The surface our binder covers is mostly a stretch of strands, where hydrophobic side chains lie among polar ones, with arginines toward one side. It belongs to acetyl-CoA carboxylase from Paucilactobacillus, possibly a single domain of it. Every structure and binding effect here is computed rather than measured.

The target sequence is: MIETVKQASELIIERLDKAFKPKLHHRYQLMVVDNVYDQTYNFFLDIWHQHNRRRSIPLHSVVTYELQFLEQVINQITANTNLTIVYINFHQQRWPLSQRIIYGRTLDVNKQRKS

We start from this 72-residue minibinder: EEEEKIREGIAELRMFLYGEAFDLVAANSPNPEELSDEAIERVMELMKQIDLALKRNGLRLLRRWRRWRRRQ

Folding the sequences together gives this model.
């Protein structure tokens, strides 16, 4: 079965809405992980409370391992949420449609500098 | 049918274990809000080991996890 952009984005948004309950002293972000070993893009909701440890709640695994497909899924999600999105293990890949570099934390040899 | 349901369950378990790996590494990080490059490398290694374990023992691990989850 081949998942469409609409199916993936709607499922992620639906699960995000169920899990995201804005609370005082909570911080939230959407985390997207490039699992090169499984060849999937994995979506999590990260939650922090001031004294509680970080929680990464699984939302969905995108098995279509194509960066253009992922970019289209992300575009649909950002049209429906203002959450910060962090990218893990993308290694300065470039979004095929927007041509912007994917900045993230892990294995990112290109530190973002103020210019 | 039943094979498809098993594959879906293993995929669900895999995502759960990925989340647990991030939680574990973050709990042992001096800054859980911004994981270091080393911490992220540890998570990616854990994800690789999870993938290998599920390839070897996915059905057994799925059954154990479902029993454990019902107890929660």
């Amino acid at each position: 079965m081949i998942e469409t952009v609409k199916q993936a984005s709607e499922l992620i948004i639906e699960r995000l809405d169920k899990a995201f309950k804005p609370k005082l002293h909570h911080r939230y972000q959407l985390m997207v992980v490039d699992n090169v070993y499984d060849q999937t893009y994995n979506f999590f909701l990260d939650i922090w409370h001031q004294h509680n440890r970080r929680r990464s709640i699984p939302l969905h695994s995108v098995v279509t391992y194509e960066l253009q497909f992922l970019e289209q899924v992300i575009n649909q999600i950002t049209a429906n949420t203002n959450l910060t999105i962090v990218y893990i293990n993308f290694h300065q890949q470039r979004w095929p449609l927007s041509q912007r570099i994917i900045y993230g934390r892990t294995l990112d040899v290109n530190k973002q500098r103020k210019s | 049918e039943e094979e498809e349901k098993i594959r879906e369950g293993i995929a669900e378990l895999r995502m759960f274990l990925y989340g647990e790996a991030f939680d574990l590494v973050a709990a042992n990080s001096p800054n859980p809000e911004e994981l270091s490059d080393e911490a992220i490398e540890r998570v990616m290694e854990l994800m690789k080991q999870i993938d290998l374990a599920l390839k070897r023992n996915g059905l057994r691990l799925l059954r154990r996890w479902r029993r454990w989850r019902r107890r929660q």

It meets the target with two helices and the loop between them. Every mutation is in the binder, and each variant is compared with the reference, the best design so far.

We begin with p.Arg14Ile, in the first helix, where arginine forms a salt bridge with the target's Asp38. Predicted binding stays put. Isoleucine finds no steady partner, so the bridge seems dispensable. We keep the starting design.

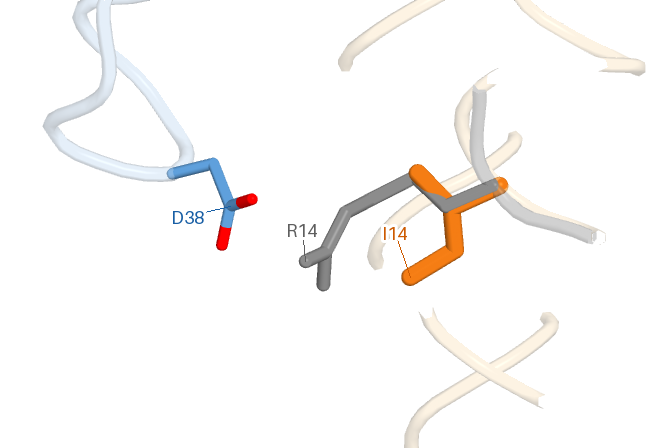
Here is p.Arg14Ile beside target Asp38, with the old side chain gray, the new one orange and target residues blue. These views use one predicted model apiece and draw its polar contacts as dashes; the text goes by what most predictions agree on, which may be fewer bonds.

Along the same helix, p.Glu20Gln replaces a glutamate with no steady target contact. Given this mutation, the binder is expected to bind far better. Glutamine has no steady contact either, and small shifts elsewhere don't explain the gain. Removing a negative charge may matter indirectly. This variant becomes the reference.

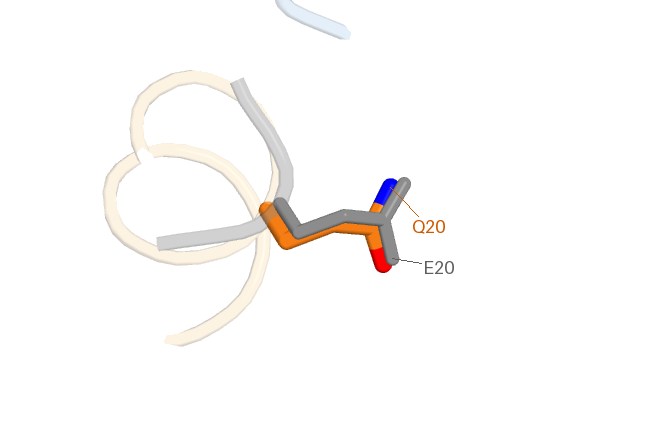
This is p.Glu20Gln, with no target residue close enough to draw.

In the loop, p.Glu34Tyr changes a glutamate resting against the target's Arg105. Our model estimates that it diminishes binding. Tyrosine only grazes that arginine, and an acid probably suits such a positive neighbour better than a neutral ring does.

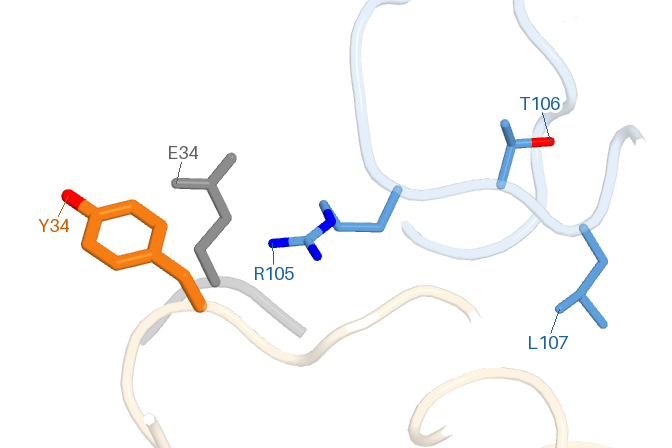
Here is p.Glu34Tyr with target Arg105, Thr106 and Leu107.

Back in the first helix, p.Met15Thr alters a methionine nestled against the target's Asn42, Phe44, Pro58 and Ser61. In the prediction, it renders the binder far less sticky. The model cannot place this binder with confidence, so we cannot describe new contacts. Presumably short, polar threonine fails to fill the space that flexible methionine occupies.

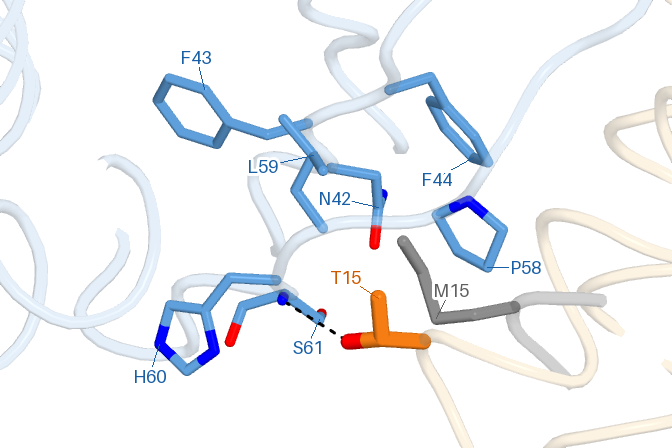
We see p.Met15Thr among target residues including Asn42, Phe44, Pro58 and Ser61.

Now take p.Ala26Val, where the first helix sets an alanine against the target's Arg54. Predicted binding goes down. Valine still touches Arg54, but the binder's Leu35 no longer does, suggesting that the branched side chain crowds this corner.

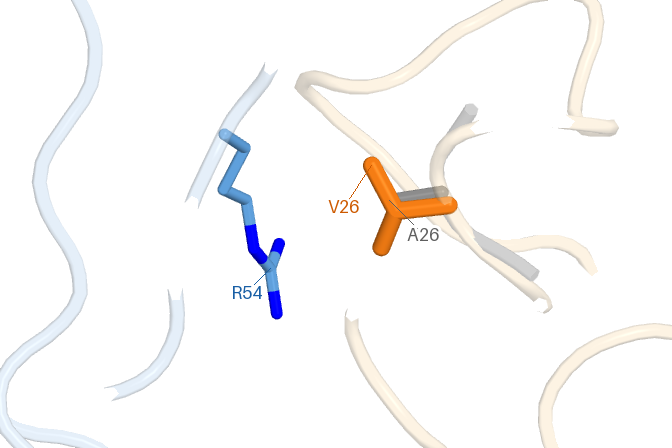
This is p.Ala26Val beside target Arg54.

A turn earlier, p.Asp23Gln replaces an aspartate that lies against the target's Arg55 and hydrogen-bonds to the backbone of its Ser56. With this mutation, the binder is predicted to bind about as before. Glutamine keeps both contacts, so hydrogen bonding may matter more here than charge.

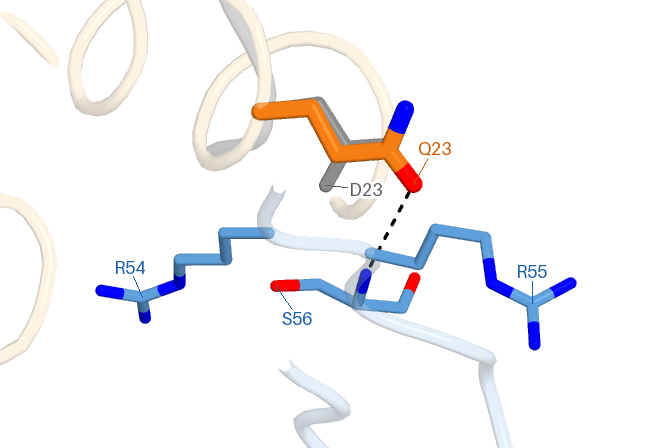
Here is p.Asp23Gln with target Arg54, Arg55 and Ser56.

With p.Ala26Arg, we return to the alanine touching the target's Arg54. Our model estimates a large loss of binding. Arginine gains a salt bridge to the target's Asp46 and a hydrogen bond to its Ser56, but brings positive charge close to Arg54. Meanwhile, binder Asp23 loses its packing on target Arg55, and binder Pro32 its backbone hydrogen bond to Arg54. Bulk and repulsion probably outweigh the new bonds.

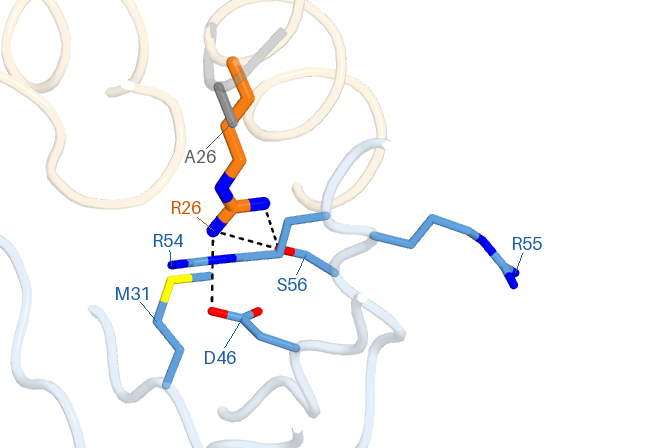
We see p.Ala26Arg with target Met31, Asp46, Arg54, Arg55 and Ser56.

Then p.Ala26Gly removes the methyl group that meets the target's Arg54. The modelled binder is about as sticky as before. Glycine hardly reaches the arginine, and other contacts hold, so leaving room seems more important than making this contact.

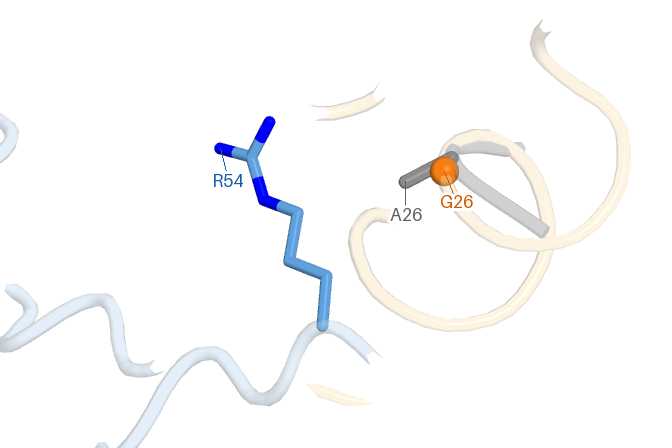
This is p.Ala26Gly beside target Arg54.

In the loop, p.Glu33Lys reverses the charge of a glutamate that forms a salt bridge with the target's Arg27, leans on its Trp48 and makes a backbone hydrogen bond with its Arg105. Predicted binding drops. Lysine retains only the Trp48 contact, and its positive charge is plausibly unwelcome near two arginines.

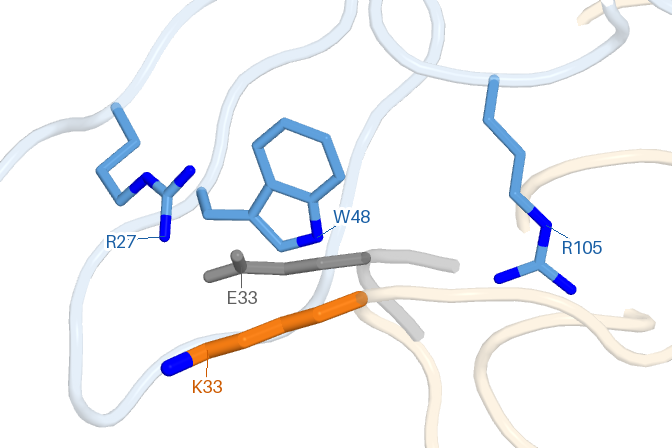
Here is p.Glu33Lys with target Arg27, Trp48 and Arg105.

Further along the loop, p.Ser36Leu replaces a serine with no steady target partner. Given leucine here, the binder is expected to bind far worse. Leucine reaches the target's Arg105, but the backbone hydrogen bond from binder Pro32 to target Arg54 disappears. Perhaps serine helps shape the loop, even without holding the target itself.

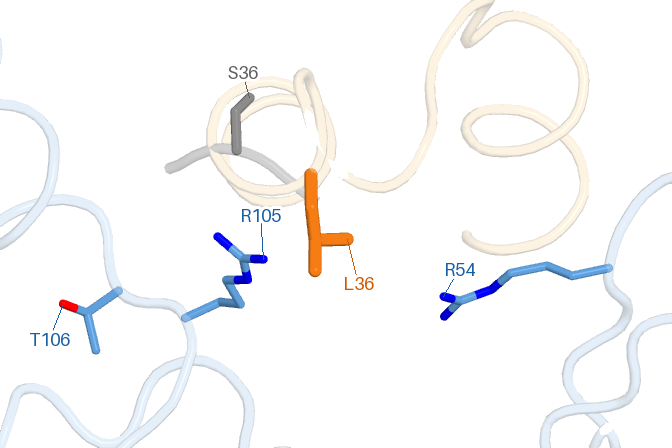
We see p.Ser36Leu with target Arg54, Arg105 and Thr106.

In the second helix, p.Met44Thr shortens a methionine that spans the target's Val33, Tyr37 and Asn89. Our model estimates that binding falls sharply. Threonine makes only a hydrogen bond to Asn89, apparently a poor exchange for the packing of a long hydrophobic side chain.

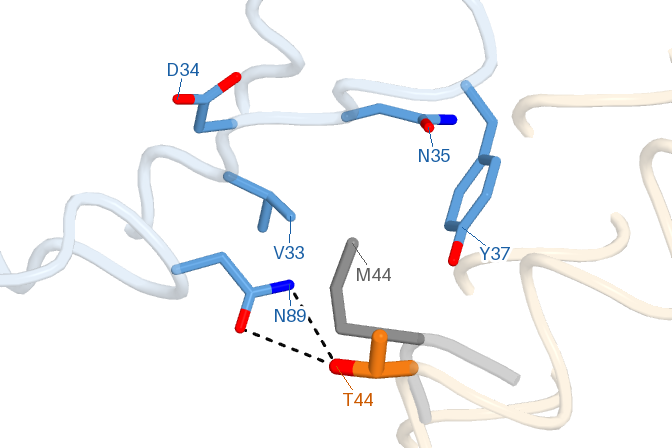
This is p.Met44Thr among target residues including Val33, Tyr37 and Asn89.

Next, p.Ala26Leu revisits the alanine against the target's Arg54. It renders the modelled binder far less sticky. Leucine touches Arg54, while binder Asp23 loses its packing on target Arg55, as it does with arginine here. Since leucine is uncharged, size is the likely common problem.

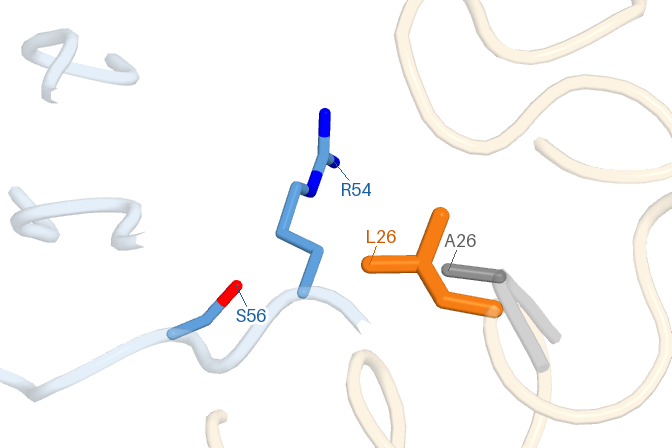
Here is p.Ala26Leu with target Arg54 and Ser56.

In the first helix, p.Tyr18Ile replaces a tyrosine that hydrogen-bonds to the target's Asn35 and lies against its Asn35, Asn42 and Phe44. Predicted binding goes up. Isoleucine touches only Phe44, while binder Met15 gains target His60, and binder Met47 takes over target Tyr37 from binder Met44. A compact hydrophobic side chain may let the helices settle better. This variant becomes the reference, carrying p.Tyr18Ile/p.Glu20Gln.

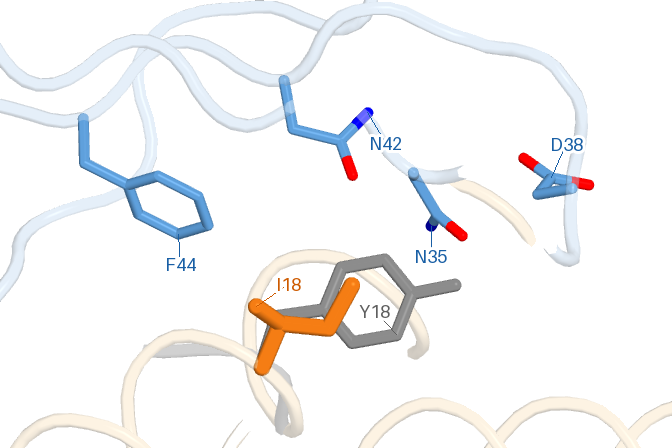
We see p.Tyr18Ile with target Asn35, Asp38, Asn42 and Phe44.

Now consider p.Glu33Ile. In this reference, the loop glutamate touches the target's Trp48 and makes a backbone hydrogen bond with its Arg105. With the mutation, the binder is expected to bind much the same. Isoleucine loses that bond but rests on the target's Arg27 and Trp48. An acid seems optional, which suggests that lysine's trouble is its positive charge.

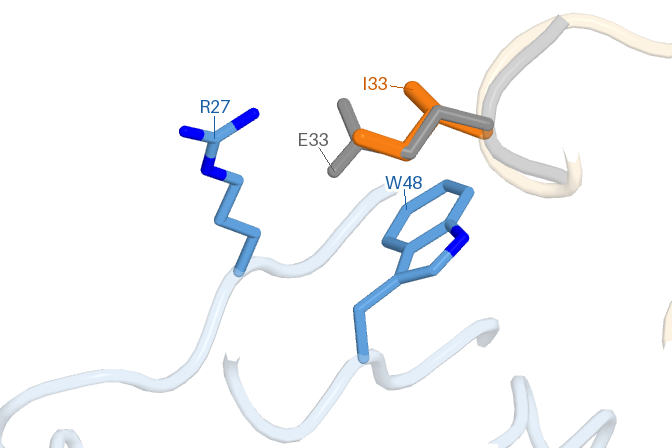
This is p.Glu33Ile with target Arg27 and Trp48.

In the second helix, p.Lys48His changes a lysine lying against the target's Tyr37. Our model estimates little change in binding. Histidine meets the same ring, so either side chain appears to offer enough surface.

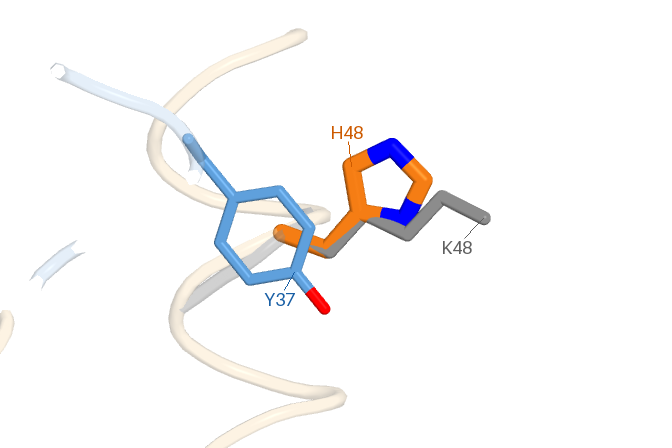
Here is p.Lys48His beside target Tyr37.

A turn later, p.Asp51Ser replaces an aspartate that touches the target's Tyr37 and sits near the like charge of its Asp38. The modelled binder is no more or less sticky. Serine hydrogen-bonds to Asp38 but gives up Tyr37, and these effects may cancel.

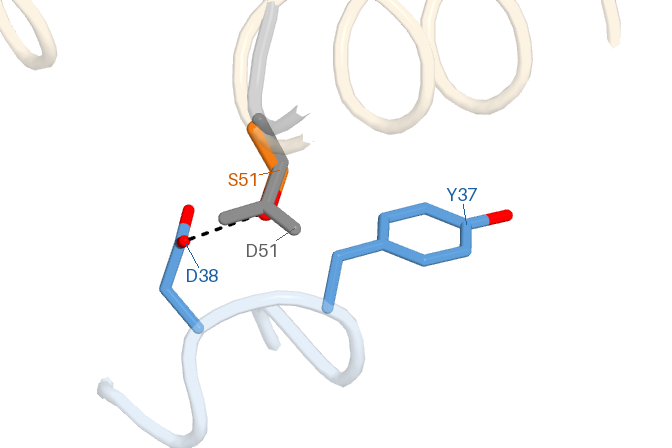
We see p.Asp51Ser with target Tyr37 and Asp38.

With p.Asp51Tyr, a ring replaces that same aspartate beside the target's Tyr37 and Asp38. Predicted binding holds steady. Tyrosine lies against Tyr37, which also gains a hydrogen bond to the backbone of binder Met44. Neither replacement helps, so the original charge repulsion probably costs little.

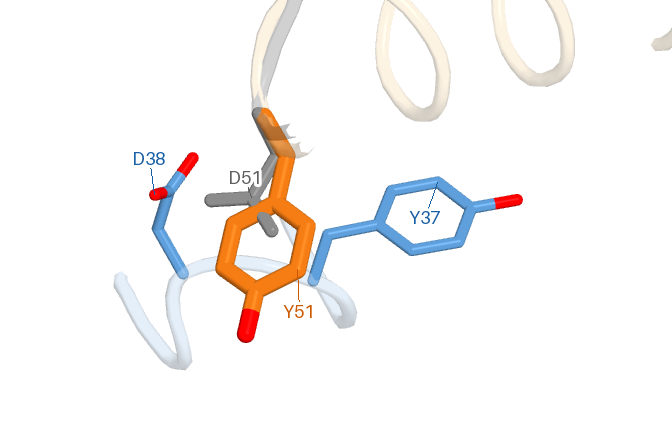
This is p.Asp51Tyr with target Tyr37 and Asp38.

In the first helix, p.Arg14His changes the arginine that touches the target's Asp38 and forms a salt bridge with it. Given histidine, the binder is expected to bind about equally well. The contact survives without the bridge, which again looks dispensable.

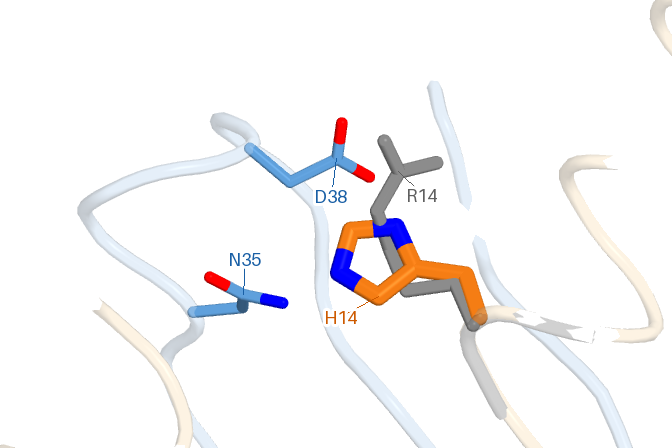
Here is p.Arg14His with target Asn35 and Asp38.

The best design overall carries just p.Tyr18Ile/p.Glu20Gln. It is predicted to bind far better than the starting design, with a confidently modelled interface.

Its sequence is: EEEEKIREGIAELRMFLIGQAFDLVAANSPNPEELSDEAIERVMELMKQIDLALKRNGLRLLRRWRRWRRRQ

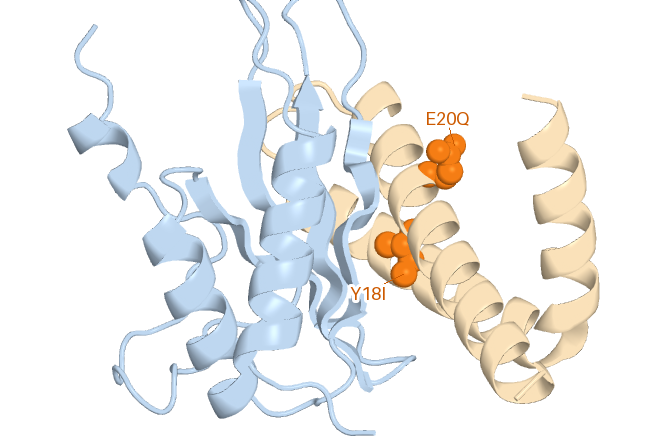
The whole final complex shows the target in pale blue, the binder in pale orange and the changed side chains as orange spheres.

So what does this target want? The predictions favor hydrophobic packing across its strands. That means a long, flexible methionine at binder position 15, against target Phe44 and Pro58, and another at 44, by target Asn89. At 18 they prefer compact isoleucine to tyrosine. Binder Phe22, Ile40 and Met47 add packing around the target's Met31, Val33 and Ile88, though we have no variants to test them. At binder position 20, neutral glutamine is favored over glutamate, for reasons the contacts leave open.

Near the target's arginines, the predictions favor alanine or glycine at binder position 26, a hydrogen-bonding side chain at 23, glutamate at 34 and serine at 36. Binder positions 14, 48 and 51, near target Tyr37 and Asp38, look tolerant. The things to avoid, by these predictions, are threonine at 15 or 44, anything larger than alanine at 26, positive charge at 33, tyrosine at 34 and leucine at 36.